# Designing a minibinder against a Flavobacterium LprI family protein

The surface our binder covers is mostly helical, with Met9, Ile70, Leu73 and Ile74 supplying hydrophobic side chains, Glu8, Asp16, Glu61 and Glu81 supplying acidic ones, and a short loop running through Gly68 and Ser69. It belongs to a lysozyme inhibitor LprI family protein from Flavobacterium.

Target sequence, possibly a single domain: MSAQTQAEMNKSAYEDFKKADAELNRYYKKIIDVLDVNEKQLMVKAQKDWLKFRDSHCNFEIEQYKGGSISPLIFSTCLTERTNARIEDFKTILQDMNK

Starting binder: QDSLAEILLELANVESLEEFLEGLEQVVVKALSFKNASPRFKRYFLKLIKNFAKVIKKKAIENGFDPKITKEAFKDFYGQVDELFKVELKKQ

Predicted structure:
């Protein structure tokens, strides 16, 4: 009861992240679908490294909020911000490929 | 005197969704005027406000705007606002 709205706000922030993640995956697929074998291998590695960066960066961001009810909202917000930045990177890559 | 605390107290007692959303706009304006607040604090405070508005809008769509439910939800929102301020003031 006393924490229900906090959970709902945290869930809303997580849902915003899931939407951004889905959008990123759509752009990633568009890029992967037009790359040759060597380029695909390089992009797969770049994306794996980016995911590790995203998680470690956002774990650093929330350290001062750790243990608080807001910590999941801050984490989801950070993930969304990193994901939106990566989406812009992918848009630029597609534009350079005339897609 | 329209301190952030006074604005938030008035907001907890509004009788309609329209008044609630208008009051949240005043909270945003007040938060953006904080001279010594870090960009990180402003960013997360605005996100917290946006998500609270979404939660109240959803509750209002599902059940109609209920001031009692809004007032109880405000207690939880206040708790998260307090967490943001504690971290921000600790850096000072």
């Amino acid at each position: 009861m006393s924490a229900q709205t906090q959970a709902e706000m945290n869930k809303s922030a997580y849902e915003d992240f899931k939407k951004a993640d889905a959008e990123l995956n759509r752009y990633y697929k568009k890029i992967i679908d037009v790359l040759d074998v060597n380029e695909k291998q390089l992009m797969v590695k770049a994306q794996k490294d980016w995911l590790k960066f995203r998680d470690s960066h956002c774990n650093f961001e929330i350290e001062q909020y750790k243990g608080g009810s807001i910590s999941p909202l801050i984490f989801s917000t950070c993930l969304t911000e990193r994901t939106n930045a990566r989406i812009e990177d992918f848009k630029t890559i597609l534009q350079d490929m005339n897609k | 005197q329209d301190s952030l605390a006074e604005i938030l107290l008035e907001l907890a007692n509004v009788e309609s969704l329209e008044e609630f959303l208008e009051g949240l706009e005043q909270v945003v304006v007040k938060a953006l005027s904080f001279k010594n607040a870090s960009p990180r604090f402003k960013r997360y405070f605005l996100k917290l406000i946006k998500n609270f508005a979404k939660v109240i809008k959803k509750k209002a769509i599902e059940n109609g705007f209920d001031p009692k439910i809004t007032k109880e939800a405000f207690k939880d929102f206040y708790g998260q606002v307090d967490e943001l301020f504690k971290v921000e003031l600790k850096k000072q």

The 92-residue binder meets this surface with its helices 3 and 4. Binding was never measured here, and every structure and effect is a computed prediction. Each step mutates the current lead, initially the starting design. Mutated residues belong to the binder, and the partners they contact belong to the target.

## The target's loop and neighboring helices

We begin with glutamate 83 to leucine, in helix 4. Glu83 packs against Gly68, Ser69 and Ile70, hydrogen bonding to the Ser69 side chain and the backbone of Ser69 and Ile70. Against the starting design, the computed outcome is strongly negative for binding. No reliable complex emerges, probably because leucine cannot make those hydrogen bonds.

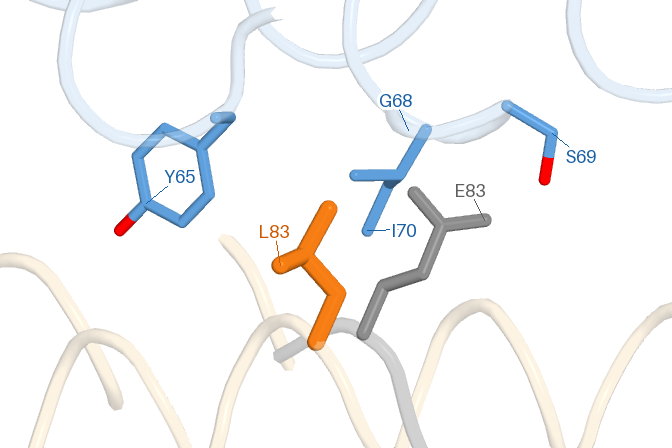
Glutamate 83 to leucine beside Gly68, Ser69 and Ile70, with the old side chain gray, the new one orange and target residues blue. In every panel, a dashed line is a polar contact in that particular model; the discussion ignores those that don't recur across predictions.

Next comes lysine 47 to asparagine, in helix 3, where Lys47 forms a salt bridge with Asp16 and rests on Thr77. Predicted affinity rises, and this becomes the current lead. Asn47 hydrogen bonds to Thr77, while the binder's Lys50 takes over Asp16. A short polar side chain seems to suit the threonine hydroxyl.

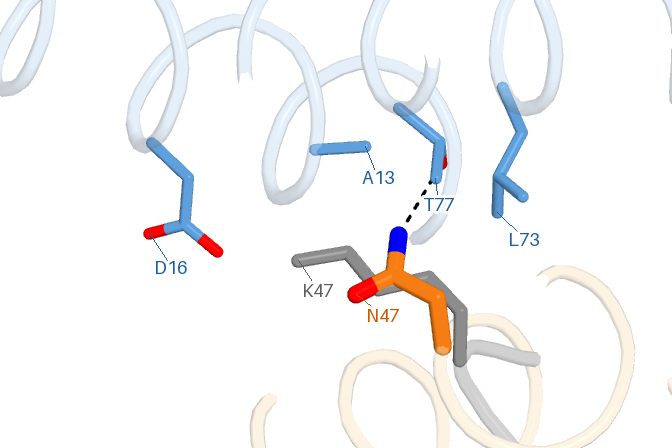
Lysine 47 to asparagine, near Asp16 and Thr77.

Glutamine 80 to methionine changes a helix 4 residue that touches Gln6 and Ile70 and hydrogen bonds to Asn10 and the Ser69 backbone. The variant is expected to bind about as tightly as the lead, which stays. Met80 adds packing with Met9 and Leu73, perhaps just repaying the lost hydrogen bonds.

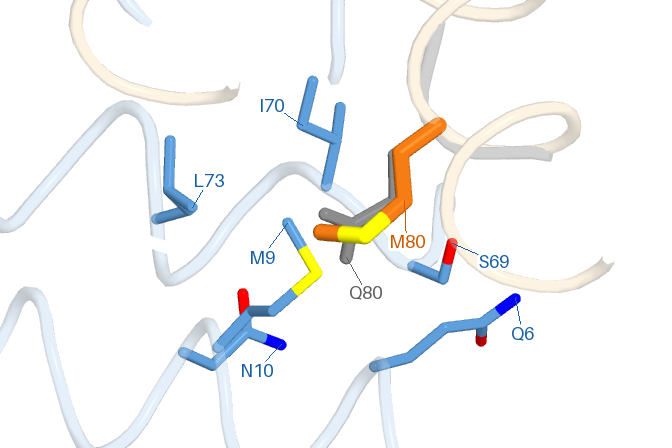
Glutamine 80 to methionine, among Gln6, Met9, Asn10 and Ile70.

The next step combines arginine 40 to histidine, phenylalanine 77 to proline and valine 87 to alanine. Arg40 grazes Glu61, Gln64 and Tyr65, Phe77 lies on Met9, and Val87 on Gln64 and Tyr65. The computed effect is sharply negative, with no dependable pose. Proline may disrupt helix 4, but the three effects cannot be separated.

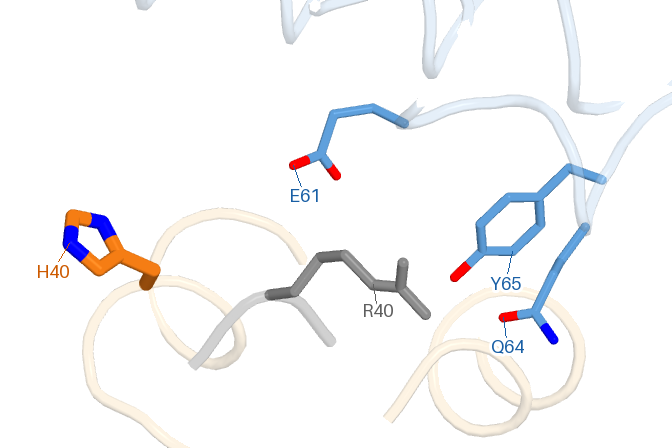
Arginine 40 to histidine, overlaid on the lead's pose near Glu61, Gln64 and Tyr65.

## Binder helices 2 and 3

Lysine 30 to isoleucine alters a helix 2 position without any lasting target contact. Modelled affinity holds steady, and the lead is unchanged. Isoleucine also stays clear of the target, which likely explains the indifference.

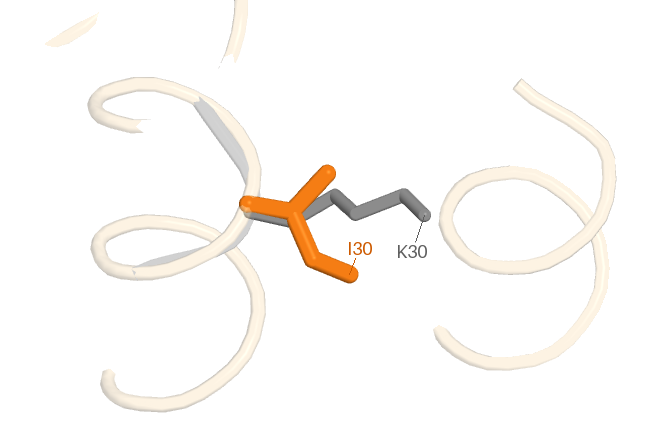
Lysine 30 to isoleucine, with no target residue close enough to draw.

Tyrosine 44 to histidine replaces a helix 3 ring that hydrogen bonds to Glu61 and packs against Ile74 and Thr77. This binder is predicted to bind less tightly. His44 keeps Glu61 and Ile74 and reaches Tyr65, but leaves Thr77, and the binder's Asn47 loses its hydrogen bond there too. The larger tyrosine may span this patch better.

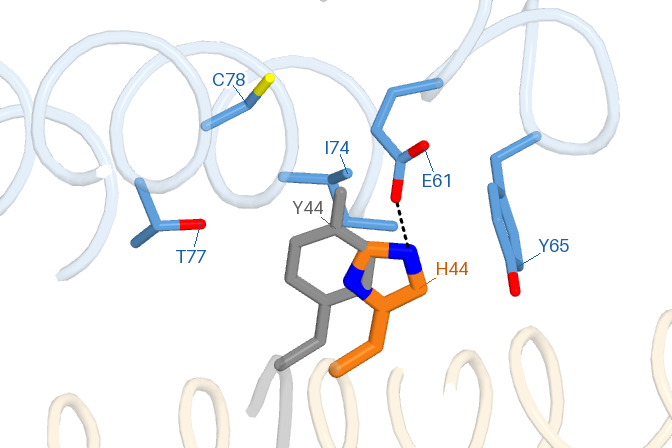
Tyrosine 44 to histidine, beside Glu61, Tyr65, Ile74 and Thr77.

Phenylalanine 52 to leucine shrinks a helix 3 side chain covering Thr5 and Met9. Relative to the lead, computed binding suffers greatly. Leu52 reaches only Met9, and the binder's Phe77 comes off that methionine, suggesting that the aromatic ring holds a hydrophobic cluster together.

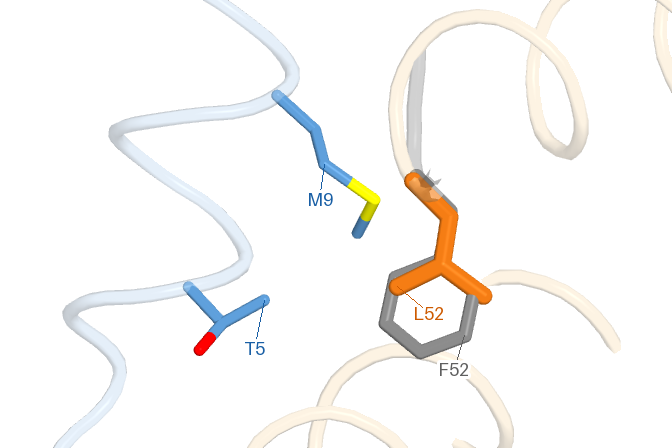
Phenylalanine 52 to leucine, next to Thr5 and Met9.

One turn away, leucine 48 to glutamate changes another residue resting on Met9. Predicted affinity falls steeply, and the model finds no convincing placement. Burying a charge among hydrophobic side chains is the likely cost.

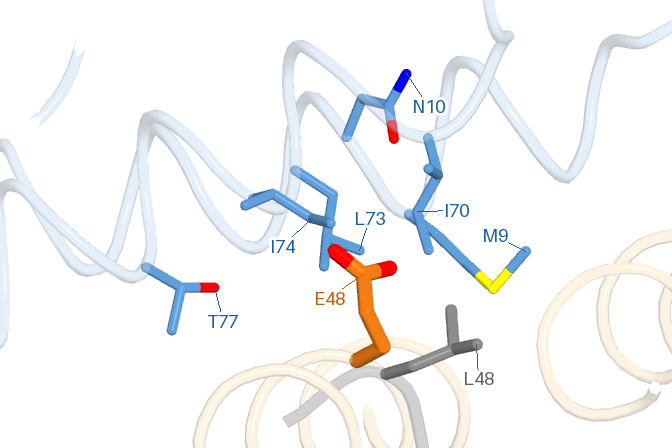
Leucine 48 to glutamate, overlaid on the lead's pose near Met9, Ile70 and Leu73.

## Back at the target's loop

Glutamate 83 to lysine reverses the charge of the residue hydrogen bonded to Ser69 and Ile70. The variant is expected to bind far less tightly. Lys83 merely brushes Gly68. Backbone NH groups need an acceptor, which lysine's side chain cannot offer, and this probably explains the loss.

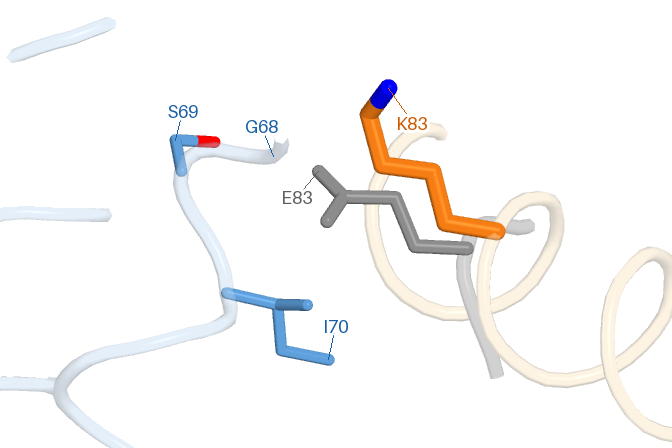
Glutamate 83 to lysine, facing Gly68, Ser69 and Ile70.

Now arginine 43 to histidine, alanine 73 to valine and glutamate 83 to asparagine arrive together. Arg43 pairs with Glu81, Ala73 touches Thr5, and Glu83 holds the loop. The computed outcome is heavily negative. His43 hydrogen bonds to Glu81 and Val73 keeps Thr5, but Asn83 retains only packing on Ile70. The missing loop bonds fit the earlier results, although the other mutations may contribute.

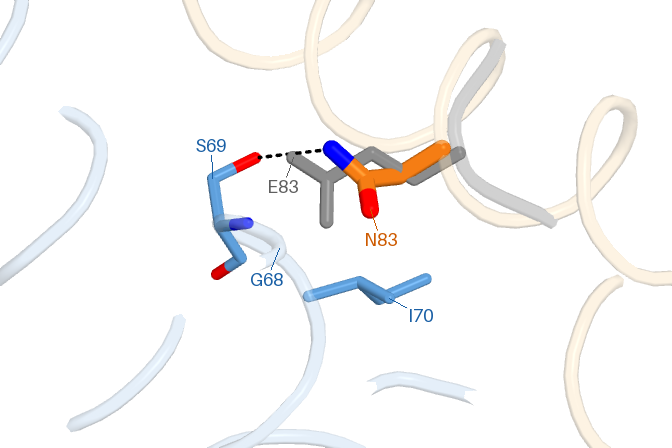
Glutamate 83 to asparagine, beside Gly68, Ser69 and Ile70.

## Around the target's first helix and Thr77

Another step joins asparagine 51 to tryptophan, lysine 59 to tyrosine and alanine 73 to threonine. Asn51 packs on Met9 and hydrogen bonds to Ser12 and the Ala13 backbone, Lys59 pairs with Glu8, and Ala73 touches Thr5. Modelled affinity drops sharply, leaving no trustworthy complex. Crowding by tryptophan or the loss of lysine's charge could be responsible, but neither is isolated.

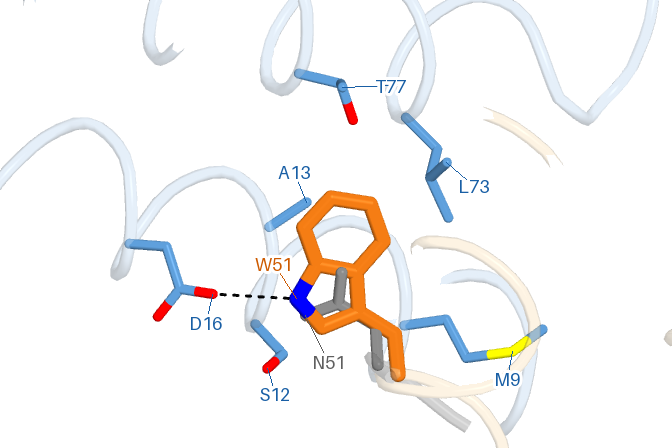
Asparagine 51 to tryptophan, near Met9, Ser12, Ala13 and Asp16.

Lysine 50 to tyrosine replaces a helix 3 salt bridge partner of Asp16. Binding is predicted to match the lead, which we keep. Tyr50 hardly reaches Asp16, so this ion pair appears dispensable.

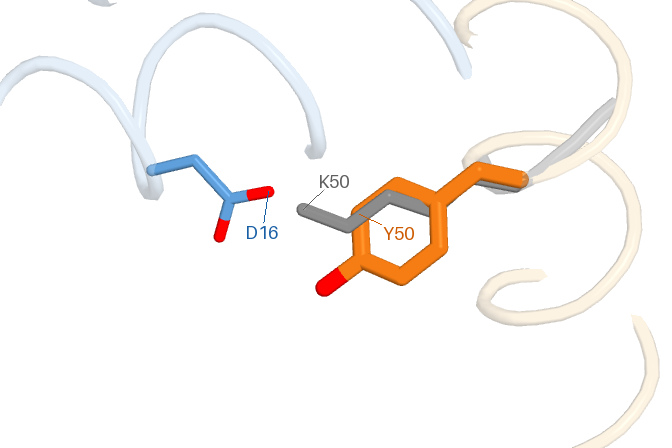
Lysine 50 to tyrosine, next to Asp16.

Glycine 79 to leucine adds bulk in helix 4, where glycine only skims Gln6. The computed effect on binding is flat, so the lead stands. Leucine skims Gln6 as well, apparently adding little to the interface.

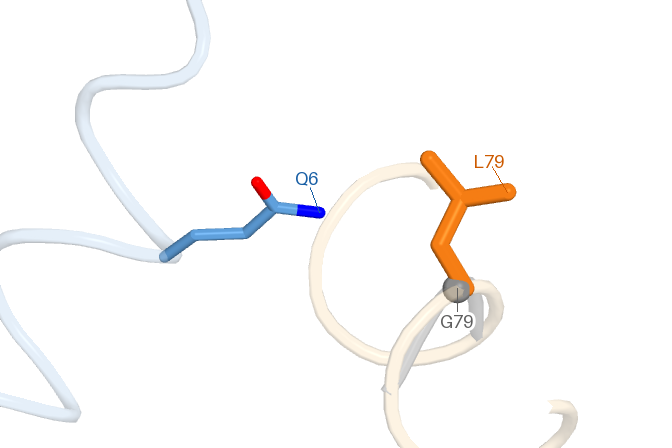
Glycine 79 to leucine, near Gln6.

Asparagine 47 to aspartate puts a charge on the residue that packs against and hydrogen bonds to Thr77. Predicted affinity stays level, and asparagine is retained. Asp47 makes the same contacts, suggesting that length and hydrogen bonding matter more here than neutrality.

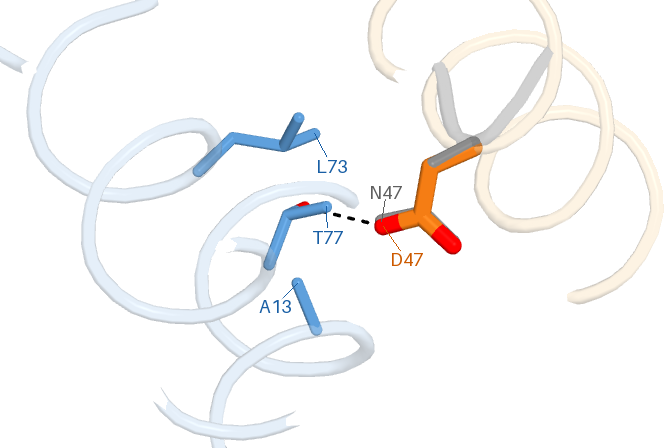
Asparagine 47 to aspartate, beside Ala13, Leu73 and Thr77.

Lysine 50 to proline again changes the partner of Asp16. This binder is expected to hold the target much less tightly. Pro50 makes no stable contact, and the bond from the binder's Asn47 to Thr77 disappears. Since tyrosine is tolerated without the salt bridge, distortion of helix 3 is the likelier cause.

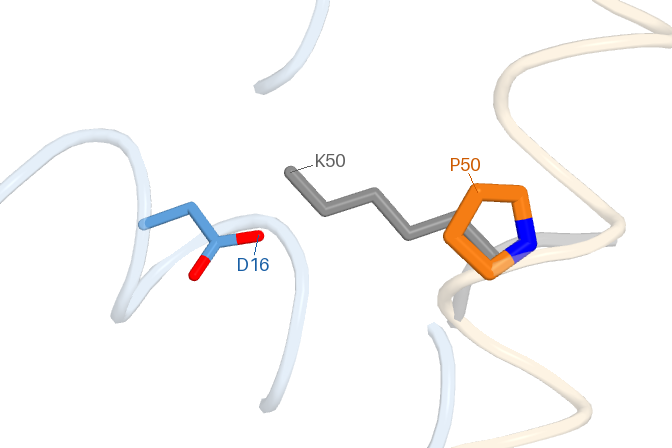
Lysine 50 to proline, near Asp16.

## The surface around the target's Ile70 and Leu73

Leucine 48 to valine, glutamine 80 to methionine and lysine 91 to asparagine come as a set. Leu48 rests on Met9, Gln80 bonds to Asn10 and Ser69, and Lys91 grazes Gln64. The computed outcome is positive for binding, and all three enter the current lead. Val48 packs on Ile70 and Leu73, Met80 on those two plus Gln6 and Met9, and Asn91 hydrogen bonds to Gln64. Methionine alone was neutral, so the gain presumably involves at least one companion.

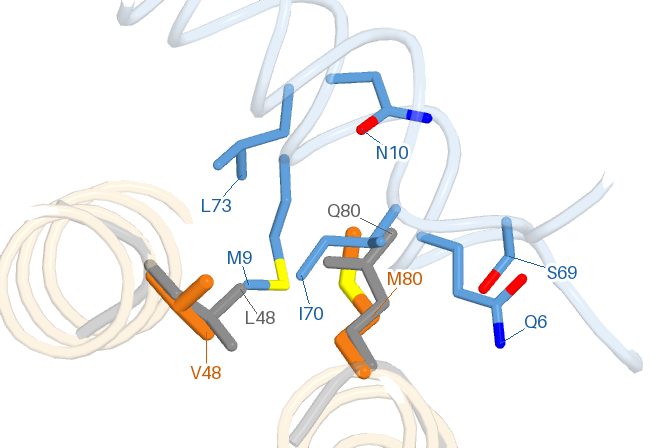
Glutamine 80 to methionine and leucine 48 to valine, around Met9, Ile70 and Leu73.

Leucine 84 to arginine changes a helix 4 residue nestled against Tyr65 and Ile70. Modelled affinity plunges, and no credible pose remains. A long, charged side chain probably cannot fit this nonpolar spot.

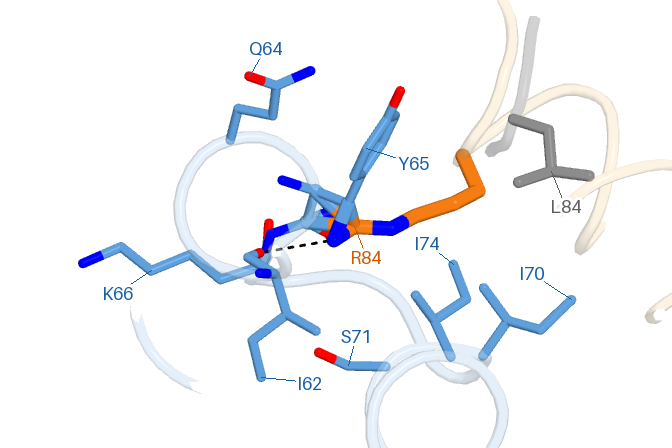
Leucine 84 to arginine, near Tyr65, Ile70 and Ile74.

Asparagine 51 to tyrosine enlarges the helix 3 residue contacting Met9, Ser12 and Ala13. The variant is predicted to bind more tightly and becomes the current lead. Tyr51 keeps those neighbors, extends to Leu73 and Thr77, and packs against and hydrogen bonds to Asp16. Broader packing seems to outweigh the lost polar contacts, including the salt bridge from the binder's Lys50. The earlier tryptophan came with other mutations, so it does not rule out aromatic rings here.

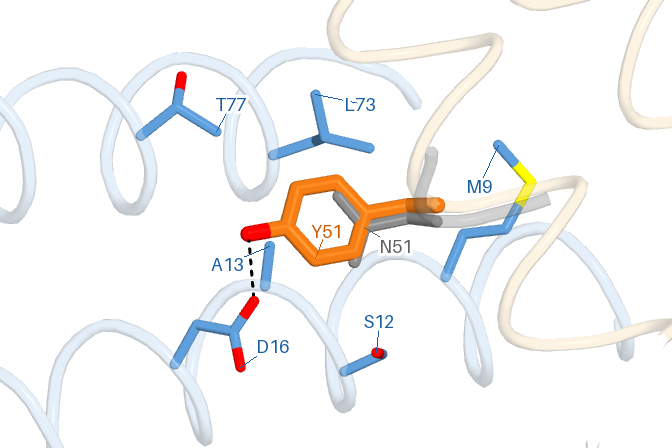
Asparagine 51 to tyrosine, among Met9, Ser12, Ala13, Asp16, Leu73 and Thr77.

## The whole interface

This lead is the best design overall, carrying Asn47, Val48, Tyr51, Met80 and Asn91. Its interface is modelled with confidence, and its predicted binding is far better than the starting design's.

Final binder: QDSLAEILLELANVESLEEFLEGLEQVVVKALSFKNASPRFKRYFLNVIKYFAKVIKKKAIENGFDPKITKEAFKDFYGMVDELFKVELKNQ

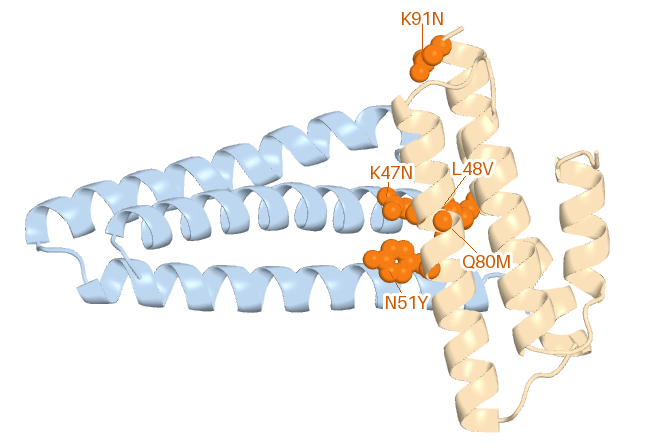
The final complex, with the target pale blue, the binder pale orange and side chains that differ from the start as orange spheres.

The predictions favor a hydrophobic center over the target's Met9, Ile70 and Leu73, with phenylalanine at binder position 52, leucine at 84, and nonpolar side chains such as valine at 48 and methionine at 80. They favor tyrosines at 44 and 51, where a ring packs while hydrogen bonding to a target carboxylate. Position 47 prefers a short polar partner for the target's Thr77, and position 83 a glutamate to engage the target's loop. The binder's Asp76 also bonds to the target backbone from Gln4 to Gln6, and its Arg43, Lys54 and Lys59 pair with acidic residues, though none is tested alone.

Binder positions 30, 50 and 79 appear to allow some variety. The predictions argue against charges at 48 or 84, smaller side chains at 44 or 52, replacing Glu83, and proline within the contacting helices.